Mutational analysis of a nanobody designed against dihydrolipoamide acyltransferase

The target is a dihydrolipoamide acyltransferase from Clostridiaceae, possibly a single domain of it.

Target sequence: MIDETILGMKRVETRTVESLDTALTMGSGDLEVYATPAMIALMEYTSKELIMSFLSPEETTVGISLSVSHVRATPVGHEVRVSAVITELDGRKITLSLEAHDGEHLIGQGVHERVVVDRDRFMGKIGK

Starting nanobody sequence: EVQLVESGGGLVQAGGSLRLSCVASGITISDYIMAWYRQPPGNERDWVATIHKDMTGYADSVKGRFTVSRDNAKNTLYLQMNSLEPEDTATYYCWDRNNDIWGQGTLVTVSS

Here is the predicted structure of the unmutated complex.
């Protein structure tokens, strides 16, 4: 099902930074700024949703790696824009390039890998 | 009775531009993953571009030069080809990925 035709596909997601998304609230830091784990969660969500649009109902993906920098603070109330681009396929493994922006300012970027799995087979093997 | 009919091929000099069309019947193209492939003389078909919803993707060899688009009112898929090179010479096919249906192809020849 997954083949070369998905290369270069891009998805963008936008979220307003809320108090629940801050490092202070999430416990990842002491300041009321957009949390690194919140940015990463949005990046992963964006990646998953992009790939899902090309999968059959029996399939999904699981994340196997993330390597991300977060280089600029974003205050509550700002709108963060995340993009994910499919850059590489290796069998069932999909590599994505990630960026996050606050307006025109890059706030984070990185690389993410996901693997296509059968939903039932994957869940049937957990804890064995 | 899904049919895909390509048109717009022809002879063009290097550096030129050409727009290909693929008219669909029997499907609504906005519901499907649509792609362009090309087959150079004596070679296998190579992926060129894909469009799905508002997402597009391109093979490295055509990035920045080719643009895939569609007009949902006309049920037509387009490939805008700019800065053409002799290596772009091929028969171009549109493909409905969901139904595995191919058009008949349209020949593009790029002369030096």
């Amino acid at each position: 099902m997954i083949d070369e035709t998905i290369l270069g596909m891009k998805r963008v997601e936008t979220r307003t930074v809320e108090s629940l998304d801050t490092a202070l609230t999430m416990g990842s830091g002491d300041l009321e700024v957009y949390a690194t784990p919140a940015m990463i969660a949005l990046m992963e969500y964006t990646s998953k949703e992009l790939i899902m649009s090309f999968l059959s109902p029996e399939e999904t993906t699981v994340g196997i790696s993330l390597s991300v920098s977060h280089v600029r603070a974003t205050p509550v109330g700002h709108e963060v824009r995340v993009s994910a681009v499919i850059t590489e396929l290796d069998g069932r493994k999909i590599t994505l390039s990630l960026e996050a922006h606050d307006g025109e300012h890059l706030i984070g970027q990185g690389v993410h890998e996901r693997v296509v799995v059968d939903r039932d087979r994957f869940m049937g093997k957990i804890g064995k | 009775e899904v049919q895909l009919v390509e048109s717009g091929g022809g002879l063009v000099q290097a550096g030129g531009s050409l727009r290909l069309s693929c008219v669909a019947s029997g499907i609504t193209i906005s519901d499907y993953i649509m792609a362009w492939y090309r087959q150079p003389p004596g070679n296998e078909r190579d992926w060129v571009a894909t469009i799905h919803k508002d997402m597009t993707g391109y093979a490295d060899s055509v990035k920045g030069r080719f643009t895939v688009s569609r007009d949902n009112a006309k049920n037509t898929l387009y490939l805008q080809m700019n800065s053409l090179e002799p290596e772009d010479t091929a028969t171009y096919y549109c493909w409905d990925r969901n139904n595995d249906i191919w058009g008949q192809g349209t020949l593009v020849t790029v002369s030096s």

All structures are generated by a model, and all effects on binding are predicted from those structures rather than measured.

1. The first mutant changes the binder's threonine 50 to proline and arginine 97 to leucine. Thr50, in CDR2, hydrogen-bonds to the backbone of target Thr5 and rests against Thr5 and Met9. Arg97, in CDR3, hydrogen-bonds to the target's Thr5 and Met1 backbone and forms a salt bridge with Asp3. With these mutations, predicted binding weakens sharply, and the starting design remains the current lead. No reliable bound arrangement emerges. Neither new side chain can hydrogen-bond, so either could be responsible.

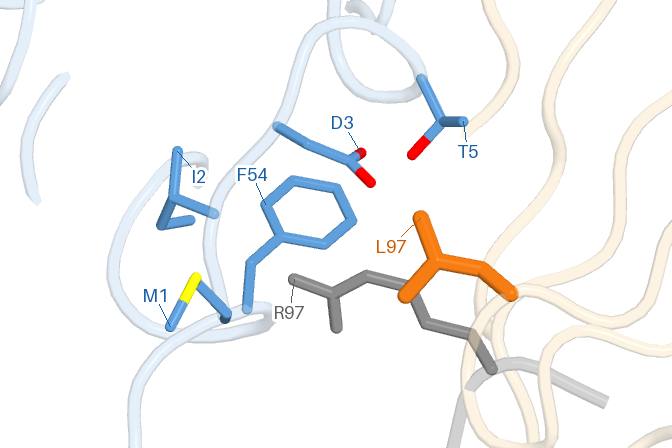
Arginine 97 to leucine, with the old side chain in gray, the new one in orange, and target residues including Met1, Asp3 and Thr5 in blue. These views use one predicted model apiece and draw its polar contacts as dashes; the text follows the consensus of the predictions, so the two can differ.

2. Methionine 55 to tyrosine alters a CDR2 residue that lies against target Met9, Lys10 and Phe54. With this mutation, the modelled complex seems far more loosely bound than the current lead. The tyrosine's contacts cannot be assigned with confidence, but a broad, rigid ring may fit poorly where a slender, flexible chain is accommodated.

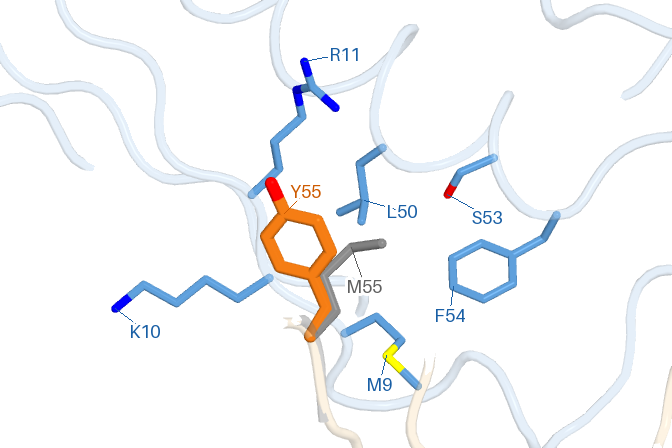
Methionine 55 to tyrosine, overlaid on the earlier pose near target Met9, Lys10 and Phe54.

3. Tyrosine 58 to leucine, in CDR2, is paired with arginine 97 to alanine. Tyr58 only grazes target Leu7, whereas Arg97 engages target Met1, Asp3 and Thr5. When binding is computed for this mutant, the result is a large loss relative to the current lead. Its position on the target is uncertain. Removing the arginine's reach and charge seems the likelier cause, although the pair does not separate the effects.

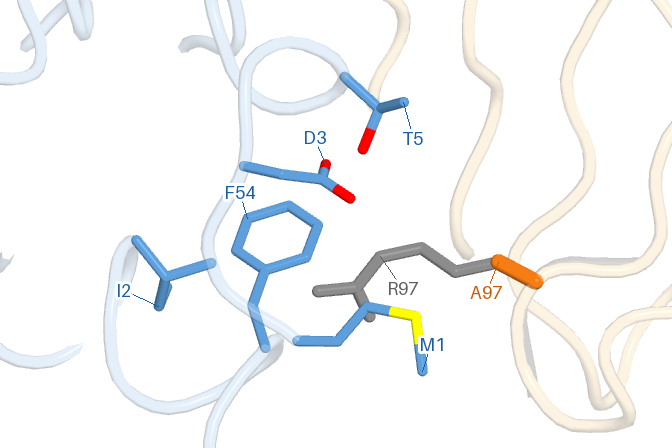
Arginine 97 to alanine beside target Met1, Asp3 and Thr5.

4. Threonine 50 to proline is now combined with histidine 52 to lysine. Thr50 hydrogen-bonds to the target backbone at Thr5, while His52, also in CDR2, does so at Ser53 and leans on target Ser53 and Phe54. With both mutations in place, the binder is expected to underperform the current lead by a wide margin. The model settles on no dependable complex. Proline could distort the binder's strand, and lysine would bring a charge close to a nonpolar target ring.

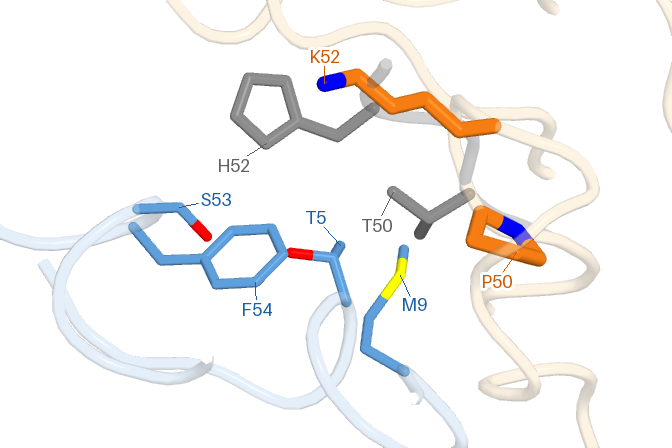
Threonine 50 to proline and histidine 52 to lysine, overlaid on the earlier pose near target Thr5, Met9, Ser53 and Phe54.

5. Serine 30 to glycine removes a CDR1 side chain that has no persistent contact with the target. After this mutation, the binder is predicted to show approximate parity in affinity with the current lead. Gly30 likewise makes no lasting contact, which probably explains the indifference. The mutation is not carried forward.

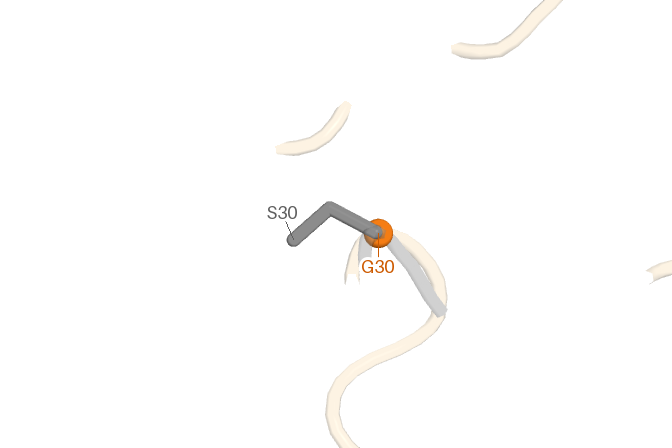
Serine 30 to glycine, with no target residue near enough to be drawn.

6. This mutant changes tyrosine 58 to histidine and arginine 97 to histidine, replacing a marginal contact with target Leu7 and the polar links to target Met1, Asp3 and Thr5. With these mutations, computed binding weakens greatly against the current lead. The new contacts are unresolved. Histidine is polar but shorter than arginine and mostly uncharged, so polarity alone may be insufficient at position 97.

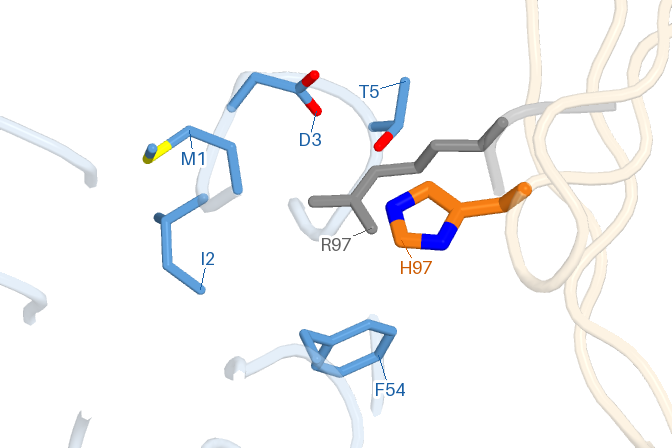
Arginine 97 to histidine near target Met1, Asp3 and Thr5.

7. Isoleucine 33 to tyrosine, in CDR1, accompanies isoleucine 51 to glutamate, in CDR2. Ile33 sits against target Phe54, and Ile51 just brushes target Met9. With this pair, the predicted complex seems much more loosely bound than the current lead. It has no well-defined geometry. Tyrosine may crowd the target's ring, and because position 51 usually faces a nanobody's core, a charge there could disturb the binder itself.

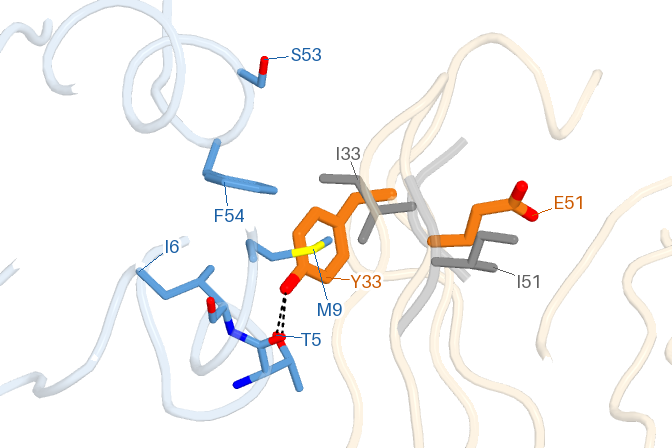
Isoleucine 33 to tyrosine and isoleucine 51 to glutamate, with target Thr5, Met9 and Phe54.

8. Isoleucine 33 to leucine is combined with histidine 52 to phenylalanine. Both original residues touch target Phe54, and His52 also hydrogen-bonds to the backbone of target Ser53. The binding prediction for this mutant is a gain over the current lead, which it replaces. Leu33 and Phe52 both meet target Phe54, while the bond to Ser53 disappears, as does the salt bridge from binder Arg97 to target Asp3. Better nonpolar packing around Phe54 plausibly outweighs those losses, though neither mutation can be credited alone.

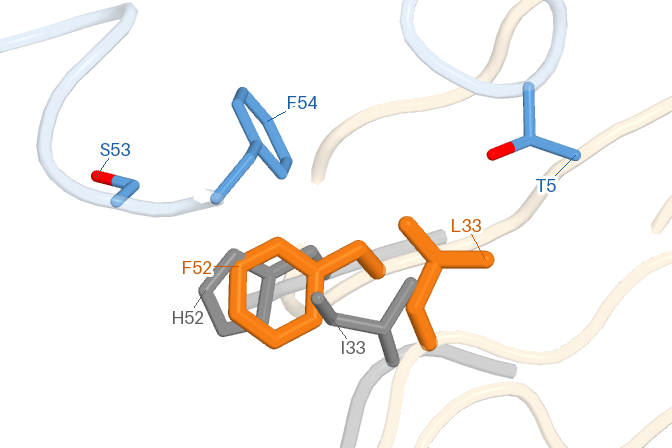
Isoleucine 33 to leucine and histidine 52 to phenylalanine, with target Thr5, Ser53 and Phe54.

9. Phenylalanine 52 to serine and threonine 56 to asparagine both fall in CDR2. Phe52 presses against target Phe54, whereas Thr56 only skims target Gly8 and Met9. With these mutations in place, the binder is predicted to fall far short of the current lead. The mutant cannot be placed reliably. Serine is probably too small and polar to cover Phe54, although the asparagine may also contribute.

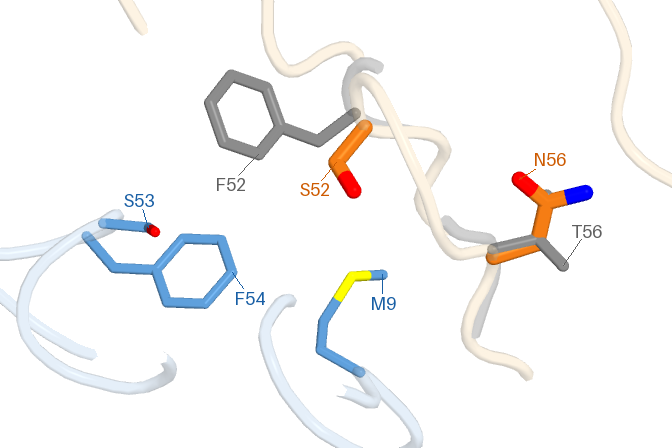
Phenylalanine 52 to serine and threonine 56 to asparagine, overlaid on the earlier pose near target Met9, Ser53 and Phe54.

10. Leucine 33 to isoleucine, a reversion, comes with arginine 97 to tyrosine. In the current lead, Leu33 touches target Phe54, and Arg97 hydrogen-bonds to the target backbone at Met1 and Phe54. After these mutations, the binder is expected to show a large loss in affinity. No trustworthy interface is obtained. Since isoleucine is tolerated in the starting design, suspicion falls mainly on tyrosine, which cannot reproduce arginine's array of hydrogen-bond donors.

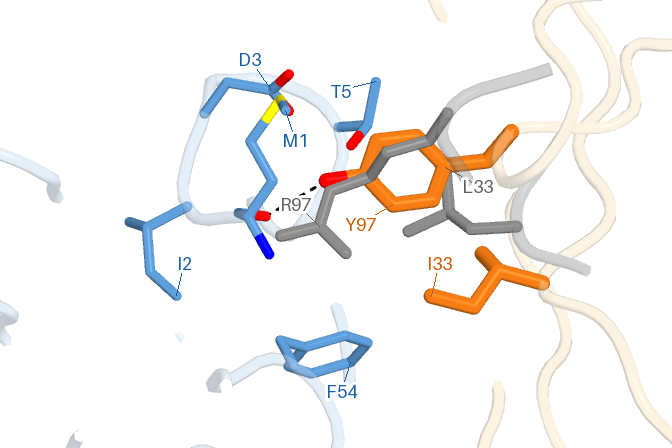
Leucine 33 to isoleucine and arginine 97 to tyrosine, with target Met1, Asp3 and Phe54.

11. Leucine 33 to alanine and tryptophan 95 to leucine alter the CDR1 contact with target Phe54 and a CDR3 contact with target Thr5, respectively. With both mutations, modelled binding drops far below that of the current lead. The bound structure is uncertain, but both side chains shrink, which could leave gaps around these target residues.

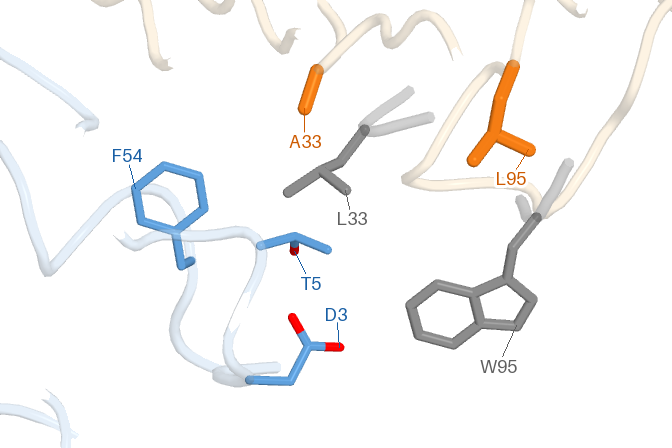
Leucine 33 to alanine and tryptophan 95 to leucine, with target Asp3, Thr5 and Phe54.

12. Alanine 35 to asparagine, in CDR1, is paired with glycine 57 to arginine, in CDR2. Ala35 lightly touches target Thr5, and Gly57 makes faint contact with target Leu7 and Met9. With these mutations, the computed complex seems far less tightly bound than the current lead. No convincing arrangement is found. Both sites lie close to the target, and one or both may lack room for the replacement.

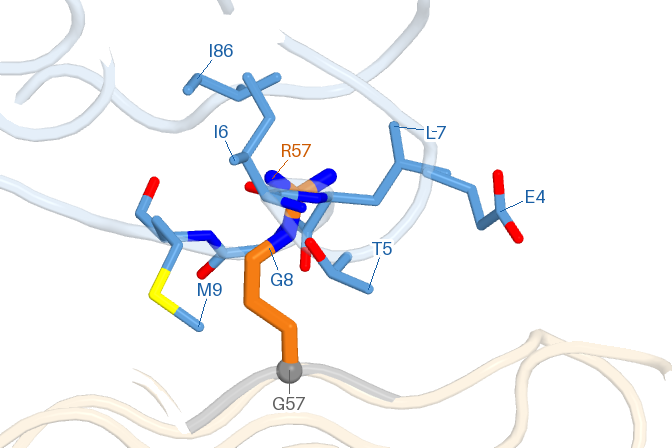
Glycine 57 to arginine, overlaid on the earlier pose near target Thr5, Leu7, Gly8 and Met9.

13. Tyrosine 32 to asparagine is introduced with glycine 57 to serine. Tyr32, in CDR1, has no stable target contact, and Gly57 scarcely reaches target Leu7 and Met9. Binding computed for this mutant shows a gain over the current lead, and both mutations are retained. Ser57 hydrogen-bonds to the target backbone at Thr5 and Leu7 and nestles against Gly8 and Met9, while binder Phe52 gains contact with target Ser53. Asn32 remains unengaged. A small hydroxyl-bearing side chain reaching exposed backbone is the likelier explanation, though an indirect effect of Asn32 cannot be excluded.

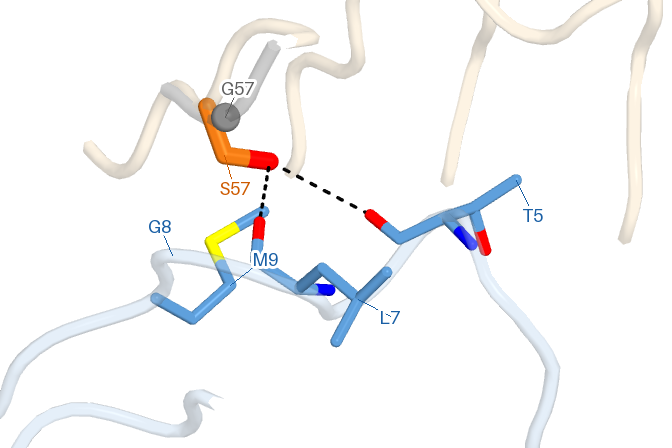
Glycine 57 to serine beside target Thr5, Leu7, Gly8 and Met9.

14. This mutant carries threonine 56 to glutamate and arginine 97 to methionine. Thr56 has only a glancing contact with target Met9, while Arg97 bonds to the backbone of target Met1 and Phe54. With the pair in place, the binder greatly underperforms the current lead in the prediction. Its contacts remain undetermined. Methionine keeps much of arginine's length but cannot donate side-chain hydrogen bonds; the added negative charge at position 56 may also matter.

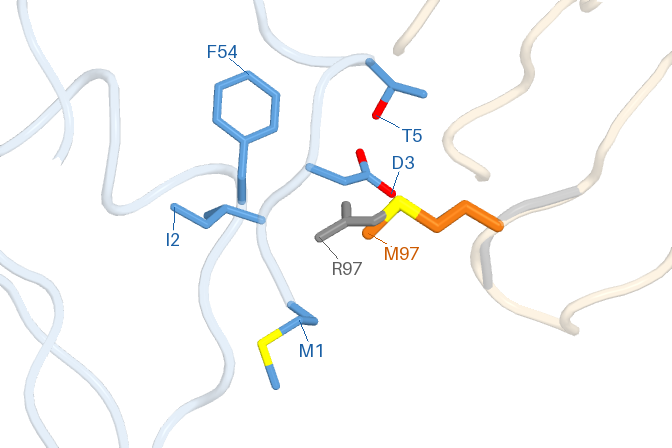
Arginine 97 to methionine, overlaid on the earlier pose near target Met1, Asp3 and Phe54.

15. Arginine 97 to serine, made alone, replaces the side chain linking the backbone of target Met1 and Phe54. After this mutation, the binder is predicted to show a steep loss in affinity relative to the current lead. The model gives no secure placement. Here the loss belongs to position 97 alone, and it suggests that a short, neutral hydroxyl group cannot substitute for a long, charged side chain.

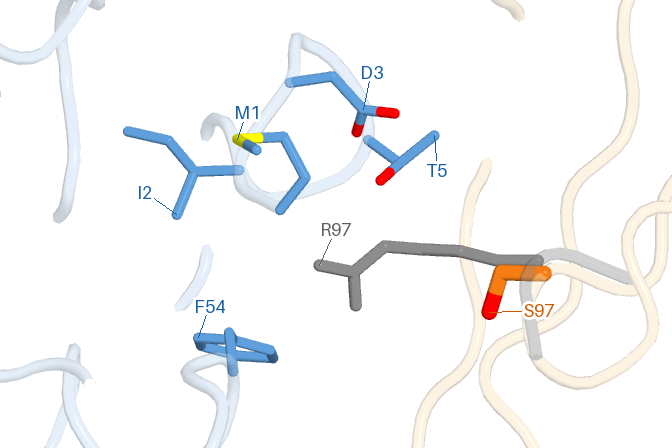
Arginine 97 to serine, overlaid on the earlier pose beside target Met1, Asp3 and Phe54.

16. Methionine 55 to glutamine changes a residue that now rests on target Met9 and Phe54. With this mutation, predicted binding improves, and the mutant becomes the current lead. Gln55 lies along target Met9 and Lys10 and hydrogen-bonds to the Lys10 backbone. Elsewhere, binder Phe52 exchanges target Ser53 for Met9, and binder Trp95 and Arg97 close on target Asp3. Binder Thr50 and Ser57 lose their packing against target Met9 and Gly8, respectively. Unlike tyrosine, glutamine preserves methionine's slender shape, and its amide probably helps by pairing with the backbone of the target strand.

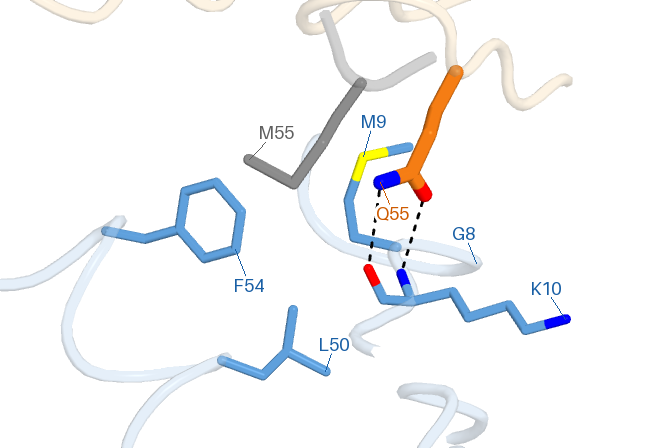
Methionine 55 to glutamine beside target Met9, Lys10 and Phe54.

17. Arginine 97 to isoleucine replaces a residue that, in the current lead, bonds to the backbone of target Met1 and Phe54, lies against Asp3 and Phe54, and again forms a salt bridge with Asp3. With this mutation, the modelled complex seems much more loosely bound. No clear binding mode results. The short, branched hydrocarbon can supply none of those polar interactions, which probably accounts for the loss.

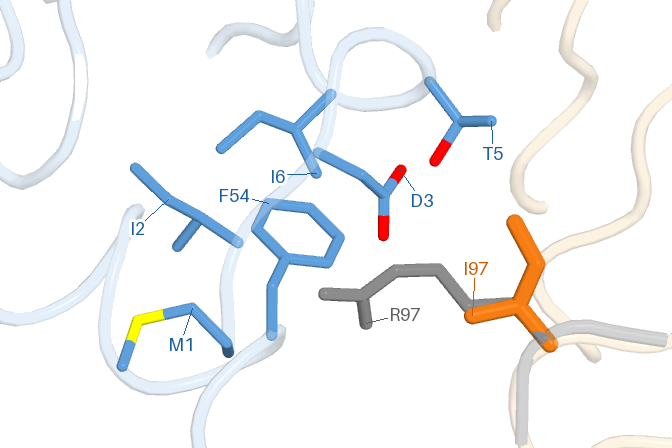
Arginine 97 to isoleucine, overlaid on the earlier pose near target Met1, Asp3 and Phe54.

The best design overall is mutant 16, which has a confidently modelled interface and is predicted to bind far better than the starting nanobody. It carries tyrosine 32 to asparagine, isoleucine 33 to leucine, histidine 52 to phenylalanine, methionine 55 to glutamine and glycine 57 to serine.

Final sequence: EVQLVESGGGLVQAGGSLRLSCVASGITISDNLMAWYRQPPGNERDWVATIFKDQTSYADSVKGRFTVSRDNAKNTLYLQMNSLEPEDTATYYCWDRNNDIWGQGTLVTVSS

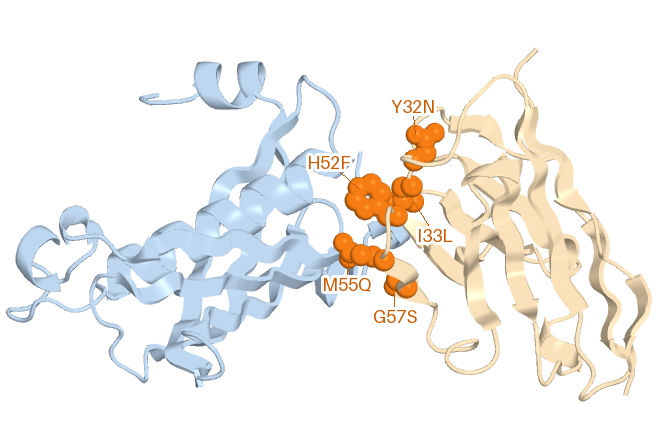
The whole final complex, with the target in pale blue, the binder in pale orange and the side chains that differ from the start as orange spheres.

The predictions favor a binder that hydrogen-bonds along the target's N-terminal segment, from Met1 to Lys10, while covering target Phe54 with nonpolar side chains. The polar role suits binder Arg97, which spans Met1, Asp3 and Phe54 of the target, together with a threonine at position 50, a small serine at 57 and a flexible glutamine at 55, each reaching target backbone. The nonpolar role suits binder Leu33 and Phe52. Binder Ala35 and Trp95 and the framework residues Tyr37 and Trp47 surround target Thr5, with Tyr37 also bonding to target Glu4, although the framework pair is untested.

Single mutations argue most directly for keeping arginine at position 97 and for choosing glutamine and avoiding tyrosine at 55. Paired mutations argue more tentatively against proline at 50, a charge at 51, lysine or serine at 52, much larger or smaller side chains at 33, a smaller one at 95, and bulky ones at 35 or 57.